# Design review of an antibody Fv against an Acidobacteriota HTH protein

The target was a DNA-binding helix-turn-helix (HTH) domain-containing protein from Acidobacteriota, possibly one domain of a longer chain. The site was largely helical and mixed charged side chains with several leucines.

Target sequence: MKEQSLNGRMGALVDELVHRGLTLEQARREFERQFIVASLRSNDGNVGRSAKSLGIHRNTLRNKVANLGIETEDYAARRQRGVGQRRSRRASSASEA

Starting Fv: VH: QVQLQESGPGLVKPSETLSLTCTVSGFSVSSRFYHWVRQAPGKGLEWLGVIEPDGNTNYNTPFTSRLTISVDTSKNQFSLKLSSVTAADTAVYYCARGGTSGFRHWGQGTLVTVSS VL: EIVLTQSPDFQSVTPKEKVTITCRASQSLLSGLHWYQQKPDQSPKLLIKHGSELQSGIPSRFSGSGSGTDFTLTINSLEAEDAATYYCQQTQQYPHTFGQGTKLEIK

Structure prediction before any mutation:
């Protein structure tokens, strides 16, 4: 059995999205989000490297991340973990929580 | 390191305006999506609305005529005004930060009681 | 508006048991489905984003699955501290909406 081409797989995906009634804007935003997230994962959450990989400027990526609601720290590698990973809102609460 | 804190009066009279402020620390208020969510006693979570990085707002349908969300960048705050309140507006009010990836950062919540 | 319907509304569960909570959306969702835990007198806490992505600091006994209109939160071996109310949320479109909640109690 042969794999479908990338173009064929994209066409099948698009057909399904249209069938499920997704709007063009919903599909566009989700595709962009996943593309950016994949780049962040490949670059350990580094915005500068991710922007280069995506072929856009760092500031452009920063604006897209904000508009898409992406938290880049979620994609940080284990070697960055000690800088930001130990904070917890639960641990800092002094009130009824 | 992002922290959100609600502040404002805990008691509001019927027909008046409920006014709350969320102070954001550790991050710019103008660079992310900020929300108000409320929870009536013993009830579920209800999304009220959002202010976006570009200053645009979107409000849940029942609140479009009564709700205003605004931002004060000089104080790094965003606020909620809900006019013409009734007892049905009694709830814990949360501010939150998040977008298409869900709301990761929440304030501790503040109870607002609407009573004469 | 996308309505989220959770099942069950309430469940009383013995520690160590597997718990399954479902969330059904009135319209198909791509990735904008998230799960929260809320303990009494606390803010909601994000557990799982995008249907299955476990948040940092959340125990691995929590998992999420599903796609389209049917989503599931699973707690594989319930602990006493998991007694809470659980909510699903969609962020695919405005207004953002939450499910009505599922309250878990420990027997």
């Amino acid at each position: 059995m042969k794999e479908q081409s990338l173009n064929g797989r994209m066409g099948a995906l698009v057909d399904e999205l249209v069938h499920r009634g997704l709007t063009l804007e919903q599909a566009r935003r989700e595709f962009e989000r996943q593309f950016i997230v994949a780049s962040l994962r490949s670059n350990d959450g580094n915005v500068g490297r991710s922007a280069k990989s995506l072929g856009i400027h760092r500031n452009t990526l920063r604006n897209k991340v904000a508009n898409l609601g992406i938290e880049t720290e979620d994609y940080a590698a284990r070697r960055q973990r000690g800088v930001g990973q130990r904070r917890s809102r639960r641990a800092s609460s002094a009130s009824e929580a | 390191q992002v922290q959100l804190q609600e502040s404002g009066p805990g008691l509001v009279k019927p027909s008046e305006t409920l006014s709350l402020t969320c102070t954001v620390s550790g991050f710019s208020v103008s660079s992310r999506f900020y929300h108000w969510v409320r929870q009536a006693p013993g009830k579920g979570l209800e999304w009220l609305g959002v202010i976006e990085p570009d200053g645009n707002t979107n409000y849940n349908t029942p609140f479009t005529s009564r709700l205003t969300i605004s931002v004060d960048t000089s104080k790094n705050q965003f606020s909620l005004k809900l006019s013409s309140v009734t007892a049905a507006d009694t709830a814990v009010y949360y501010c939150a930060r998040g977008g298409t990836s869900g709301f990761r950062h929440w304030g501790q919540g503040t109870l607002v009681t609407v009573s004469s | 508006e996308i309505v989220l319907t959770q099942s069950p509304d309430f469940q009383s569960v013995t520690p160590k048991e597997k718990v399954t909570i479902t969330c059904r959306a009135s319209q198909s969702l791509l990735s904008g489905l998230h799960w929260y835990q809320q303990k009494p007198d606390q803010s909601p806490k994000l557990l799982i984003k995008h249907g299955s992505e476990l948040q940092s600091g959340i125990p691995s006994r929590f998992s999420g699955s599903g796609s389209g209109t049917d989503f599931t939160l699973t707690i594989n071996s319930l602990e006493a501290e998991d007694a809470a109310t659980y909510y699903c949320q969609q962020t695919q479109q405005y207004p953002h909406t939450f499910g009505q909640g599922t309250k878990l109690e420990i027997k």

Binder residues carry H: or L: for the heavy or light chain, and unprefixed residues belong to the target. Numbering is sequential along each chain. All structures and binding changes here were computed predictions, not observations.

In the starting model, CDR-L1 lay against L17, R20, L22, E30 and R33, and CDR-L3 met Q26. The heavy chain covered A66 to L68 and paired arginines with E71, E73 and D74. Each round made one substitution in the template, meaning the best design so far, initially the starting Fv.

Round 1. The variant with R to H at position H:97 was predicted to bind on par with the template. This CDR-H3 arginine formed a salt bridge with E71, whereas histidine held no lasting contact, so the bridge seemed to add little net benefit. The template was kept.

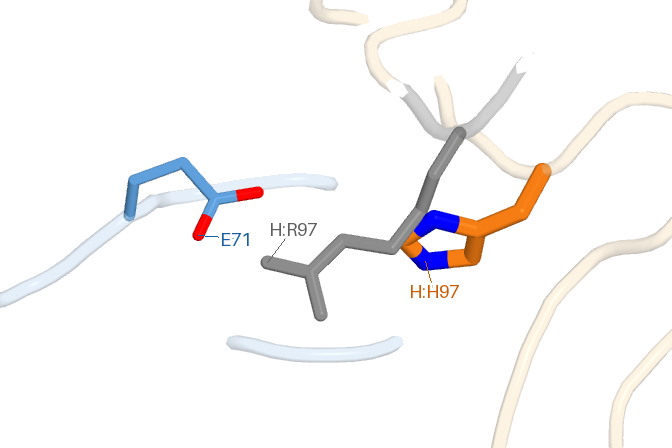
R to H at position H:97 near E71, with the old side chain gray, the new one orange and the target residue blue. The close-ups each come from a single predicted structure, whose polar contacts are dashed; the text follows the consensus of the predictions, so the two can differ.

Round 2. Modelling F to Y at position H:33, in CDR-H1, suggested essentially unchanged binding. Both rings rested against N67, and tyrosine added a hydrogen bond to its backbone while the pose shifted. The new bond may only have repaid the cost of taking the hydroxyl out of water. Phenylalanine stayed.

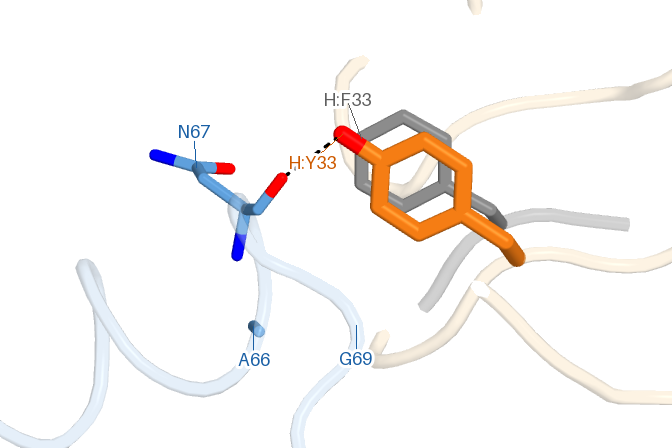
F to Y at position H:33, with target A66, N67 and G69.

Round 3. With S to H at position L:31, in CDR-L1, predicted recognition of the target was poorer. Serine had hydrogen-bonded to E30 and R33, and the histidine variant could not be placed reliably. A ring was probably too bulky to replace a small hydroxyl beside those charged residues, and serine stayed.

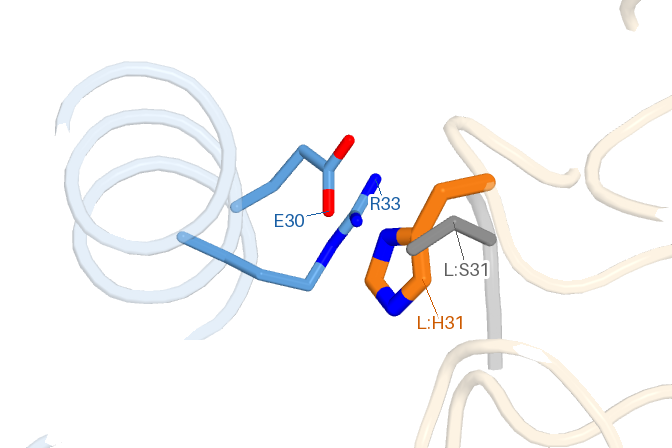
S to H at position L:31, with target E30 and R33.

Round 4. The variant with S to R at position L:28, in CDR-L1, was expected to bind far more weakly than the template and was dropped. Serine had lain against R20 and hydrogen-bonded to it. Arginine gave no dependable pose, plausibly because it brought a positive charge up to another arginine.

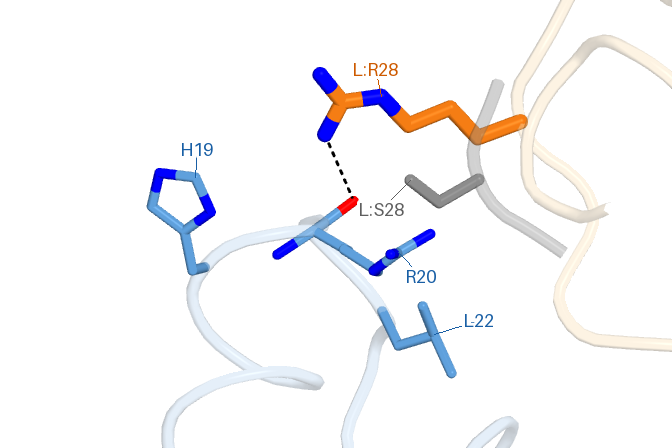
S to R at position L:28, with target H19, R20 and L22.

Round 5. Modelling L to H at position L:30 suggested much poorer binding. This CDR-L1 leucine had nestled against L17, L22 and E30, and no convincing arrangement emerged with histidine. The more polar ring presumably suited the two target leucines badly. The template stood.

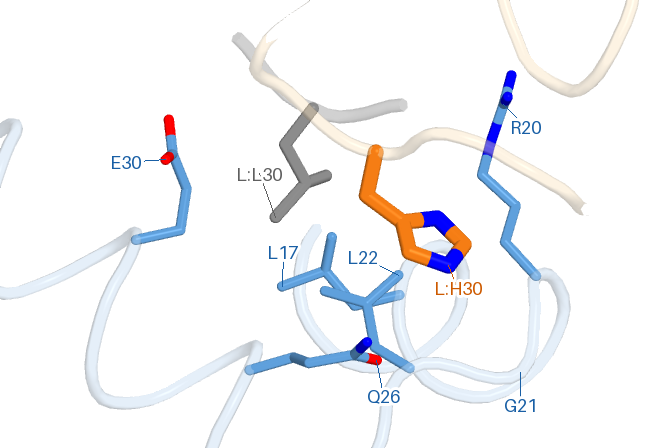
L to H at position L:30, with target L17, L22 and E30.

Round 6. With L to W at position L:30, predicted recognition was intact. Tryptophan kept leucine's partners L17, L22 and E30 and reached A27 and F31 in a shifted pose. The patch apparently accepted a larger hydrophobic group without rewarding it, and leucine was retained.

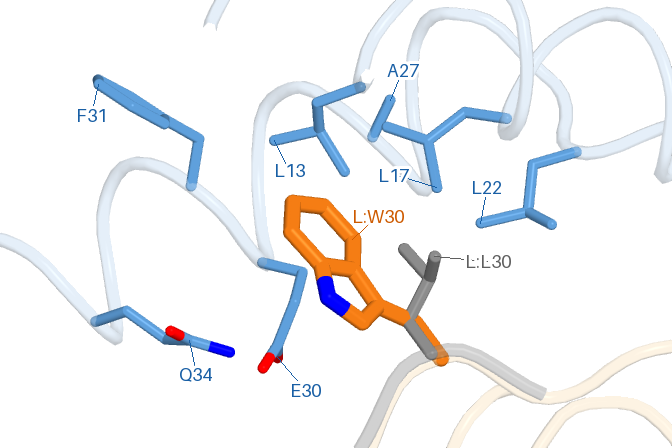
L to W at position L:30, with target L17, L22, A27, E30 and F31.

Round 7. The variant with S to W at position L:28 was predicted to bind more strongly than the template. Tryptophan gave up serine's hydrogen bond to R20 but packed against both R20 and L22. An indole can lie along an arginine and cover a leucine without adding charge, which may explain the contrast with round 4. This variant became the template.

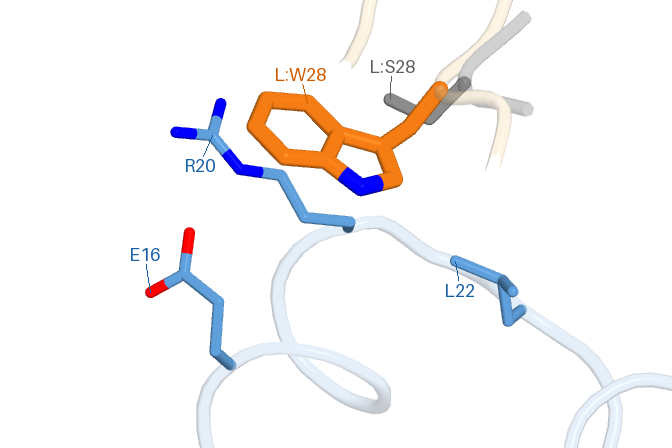
S to W at position L:28, with target E16, R20 and L22.

Round 8. Modelling R to H at position H:32, in CDR-H1, suggested binding much like that of the new template. Arginine had leaned on A66, while histidine found no stable partner. That contact therefore looked dispensable, though arginine was kept.

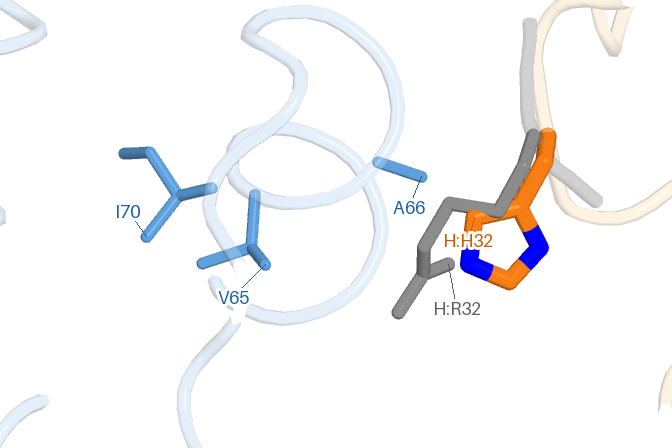
R to H at position H:32, with target V65, A66 and I70.

Round 9. With R to F at position H:32, computed recognition was about the same. The pose moved, and the ring lay against G69, I70 and E71 instead of A66. H:T100 also gained a backbone-to-backbone hydrogen bond with G69, and H:R104 a salt bridge with E71. The contacts did not explain the lack of benefit, and the template stood.

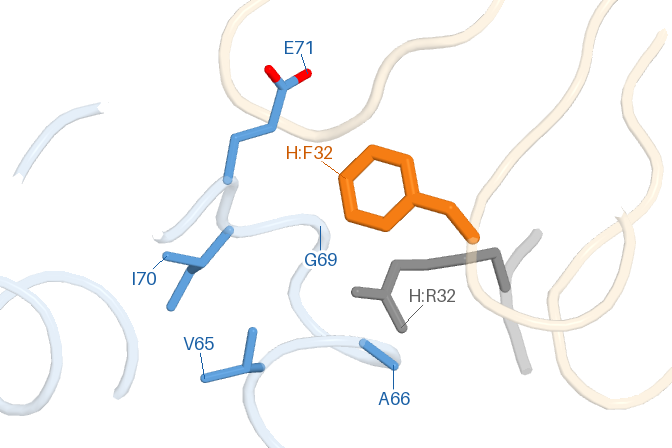
R to F at position H:32, with target A66, G69, I70 and E71.

Round 10. The variant with R to I at position H:32 was expected to match the template in binding and was not adopted. Isoleucine touched G69 in place of A66, and H:R104 again gained a bridge to E71. Such different side chains faring alike suggested a permissive position.

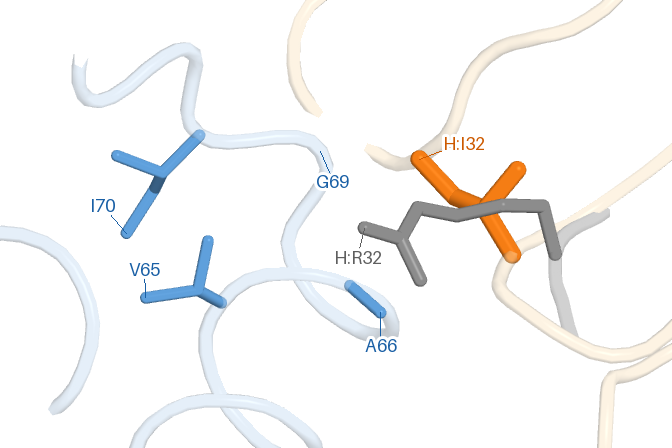
R to I at position H:32, with target V65, A66, G69 and I70.

Round 11. Modelling Q to Y at position L:93, in CDR-L3, suggested little change in binding. Glutamine had hydrogen-bonded to Q26, which tyrosine only grazed. Elsewhere, hydrogen bonds formed from L:E53 to Y75 and from L:Q55 to D74, while that from L:S31 to R33 disappeared. Gains and losses may have cancelled, and glutamine stayed.

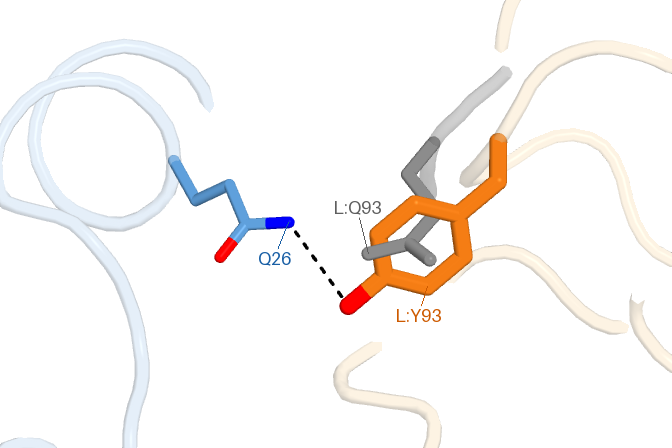
Q to Y at position L:93, with target Q26.

Round 12. With T to H at position H:100, in CDR-H3, predicted recognition was preserved. Threonine's hydrogen bond to the L68 backbone gave way to packing against R29 and L68, and H:R104 lost its salt bridge with E73. The exchange appeared roughly even and was not carried forward.

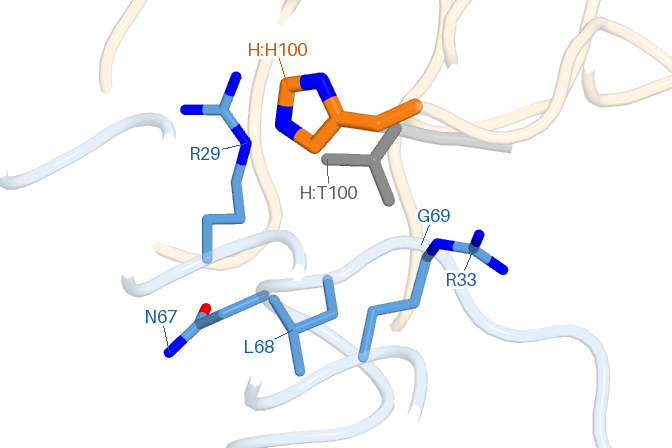
T to H at position H:100, with target R29, R33 and L68.

Round 13. The variant with L to R at position L:30 was predicted to bind far more weakly and was discarded. Where leucine had fitted against L17, L22 and E30, arginine yielded no trustworthy pose. Despite the acidic E30 nearby, this patch seemed to need a hydrophobic partner, consistent with its accepting tryptophan but not histidine.

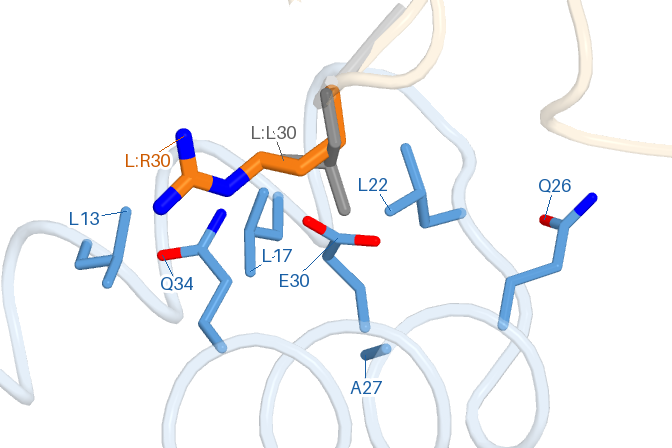
L to R at position L:30, with target L17, L22, A27 and E30.

Round 14. Modelling R to T at position H:97 suggested comparable binding. The much shorter threonine lost the E71 salt bridge and made no persistent contact of its own. As in round 1, the charge pair looked optional, perhaps because water competed well for both partners. The template was unchanged.

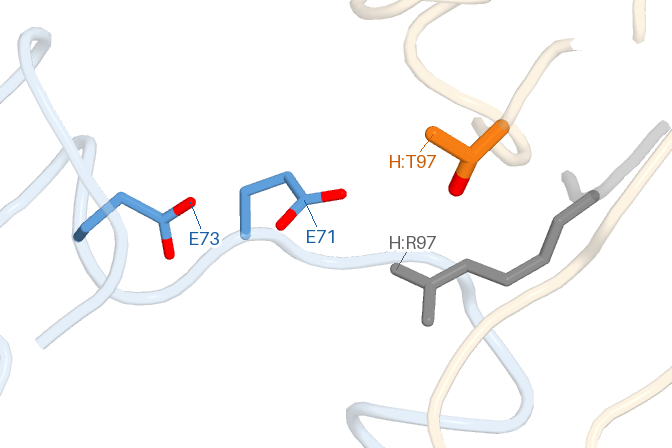
R to T at position H:97, with target E71 and E73.

Round 15. With R to Q at position H:97, computed recognition held steady. The pose shifted, and neutral glutamine merely brushed E71, arginine's former salt-bridge partner. This reinforced the inference that the position needed no positive charge, although arginine remained.

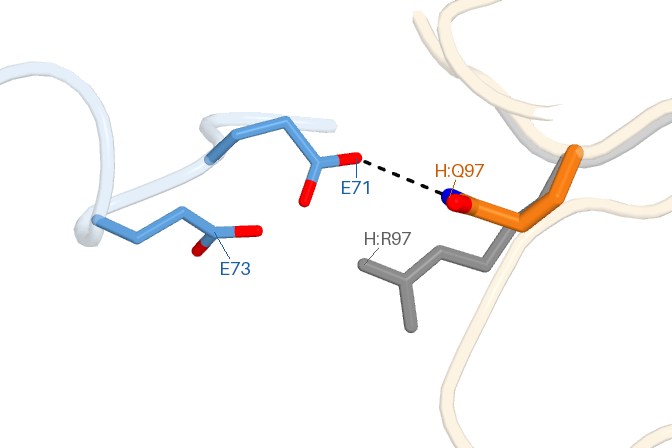
R to Q at position H:97, with target E71 and E73.

Round 16. The variant with R to S at position H:104, in CDR-H3, was expected to bind about as well as the template. Salt bridges with E73 and D74 were replaced by a hydrogen bond to E71, and L:S31 lost its bond to R33. This acidic stretch apparently tolerated a small polar partner too. Arginine was kept.

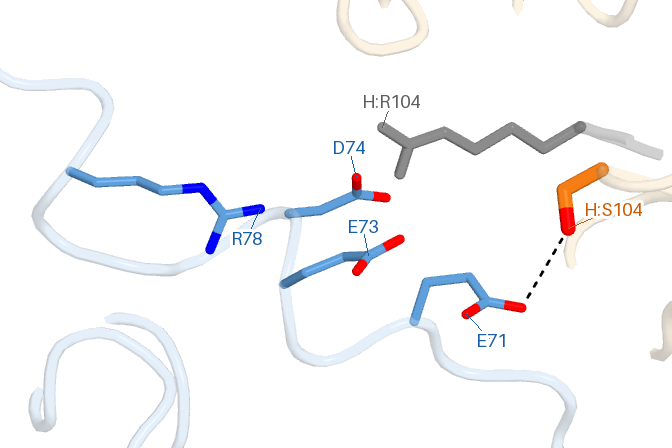
R to S at position H:104, with target E71, E73, D74 and R78.

Round 17. Modelling P to I at position H:53, in CDR-H2, suggested better binding. Proline had only skimmed A66 and N67, whereas isoleucine packed against A66, and H:R104 lost its bridge to E73. Closer nonpolar contact with the alanine methyl was a likely cause, though removing proline might also have relaxed the loop. The substitution was adopted.

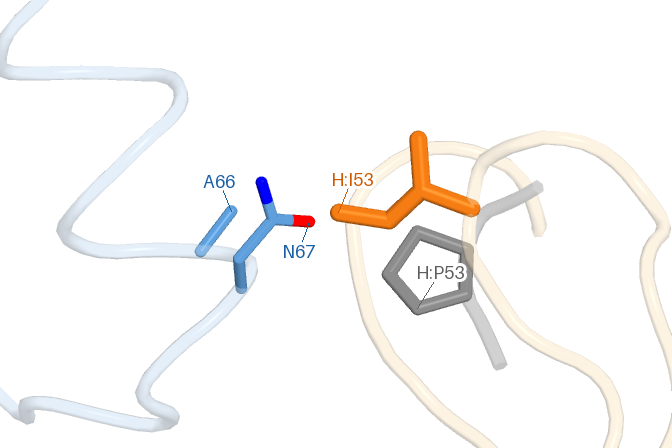
P to I at position H:53, with target A66 and N67.

The best design combined S to W at position L:28 with P to I at position H:53. It was predicted to bind far better than the starting Fv, with moderate confidence in the modelled interface.

Final Fv: VH: QVQLQESGPGLVKPSETLSLTCTVSGFSVSSRFYHWVRQAPGKGLEWLGVIEIDGNTNYNTPFTSRLTISVDTSKNQFSLKLSSVTAADTAVYYCARGGTSGFRHWGQGTLVTVSS VL: EIVLTQSPDFQSVTPKEKVTITCRASQWLLSGLHWYQQKPDQSPKLLIKHGSELQSGIPSRFSGSGSGTDFTLTINSLEAEDAATYYCQQTQQYPHTFGQGTKLEIK

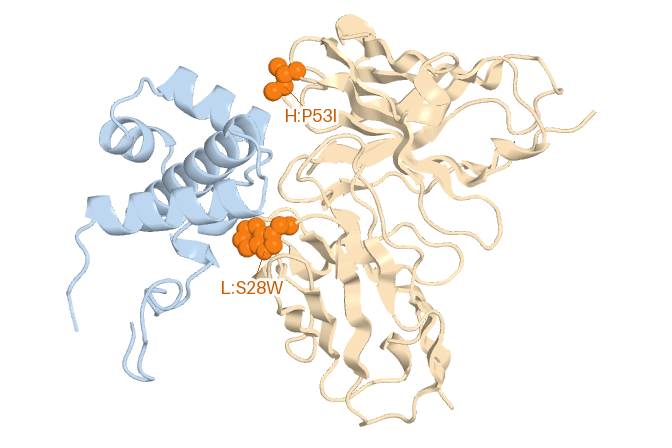
The final complex, with the target pale blue, the binder pale orange and the side chains changed from the start as orange spheres.

The predictions favored hydrophobic contact at two parts of the site. CDR-L1 appeared to carry the interface, doing best with tryptophan at L:28 against R20 and L22, leucine or tryptophan at L:30 against L17 and L22, and a small serine at L:31 bonded to E30 and R33. On the heavy chain, they favored isoleucine at H:53 against A66.

Positions H:32, H:33, H:97, H:100, H:104 and L:93 tolerated the substitutions tried, and extra hydrogen bonds or salt bridges brought no clear predicted gain. The CDR-H3 arginines were only replaced singly, so losing both remained untested. The choices to avoid, by these predictions, were arginine at L:28, histidine or arginine at L:30, and histidine at L:31.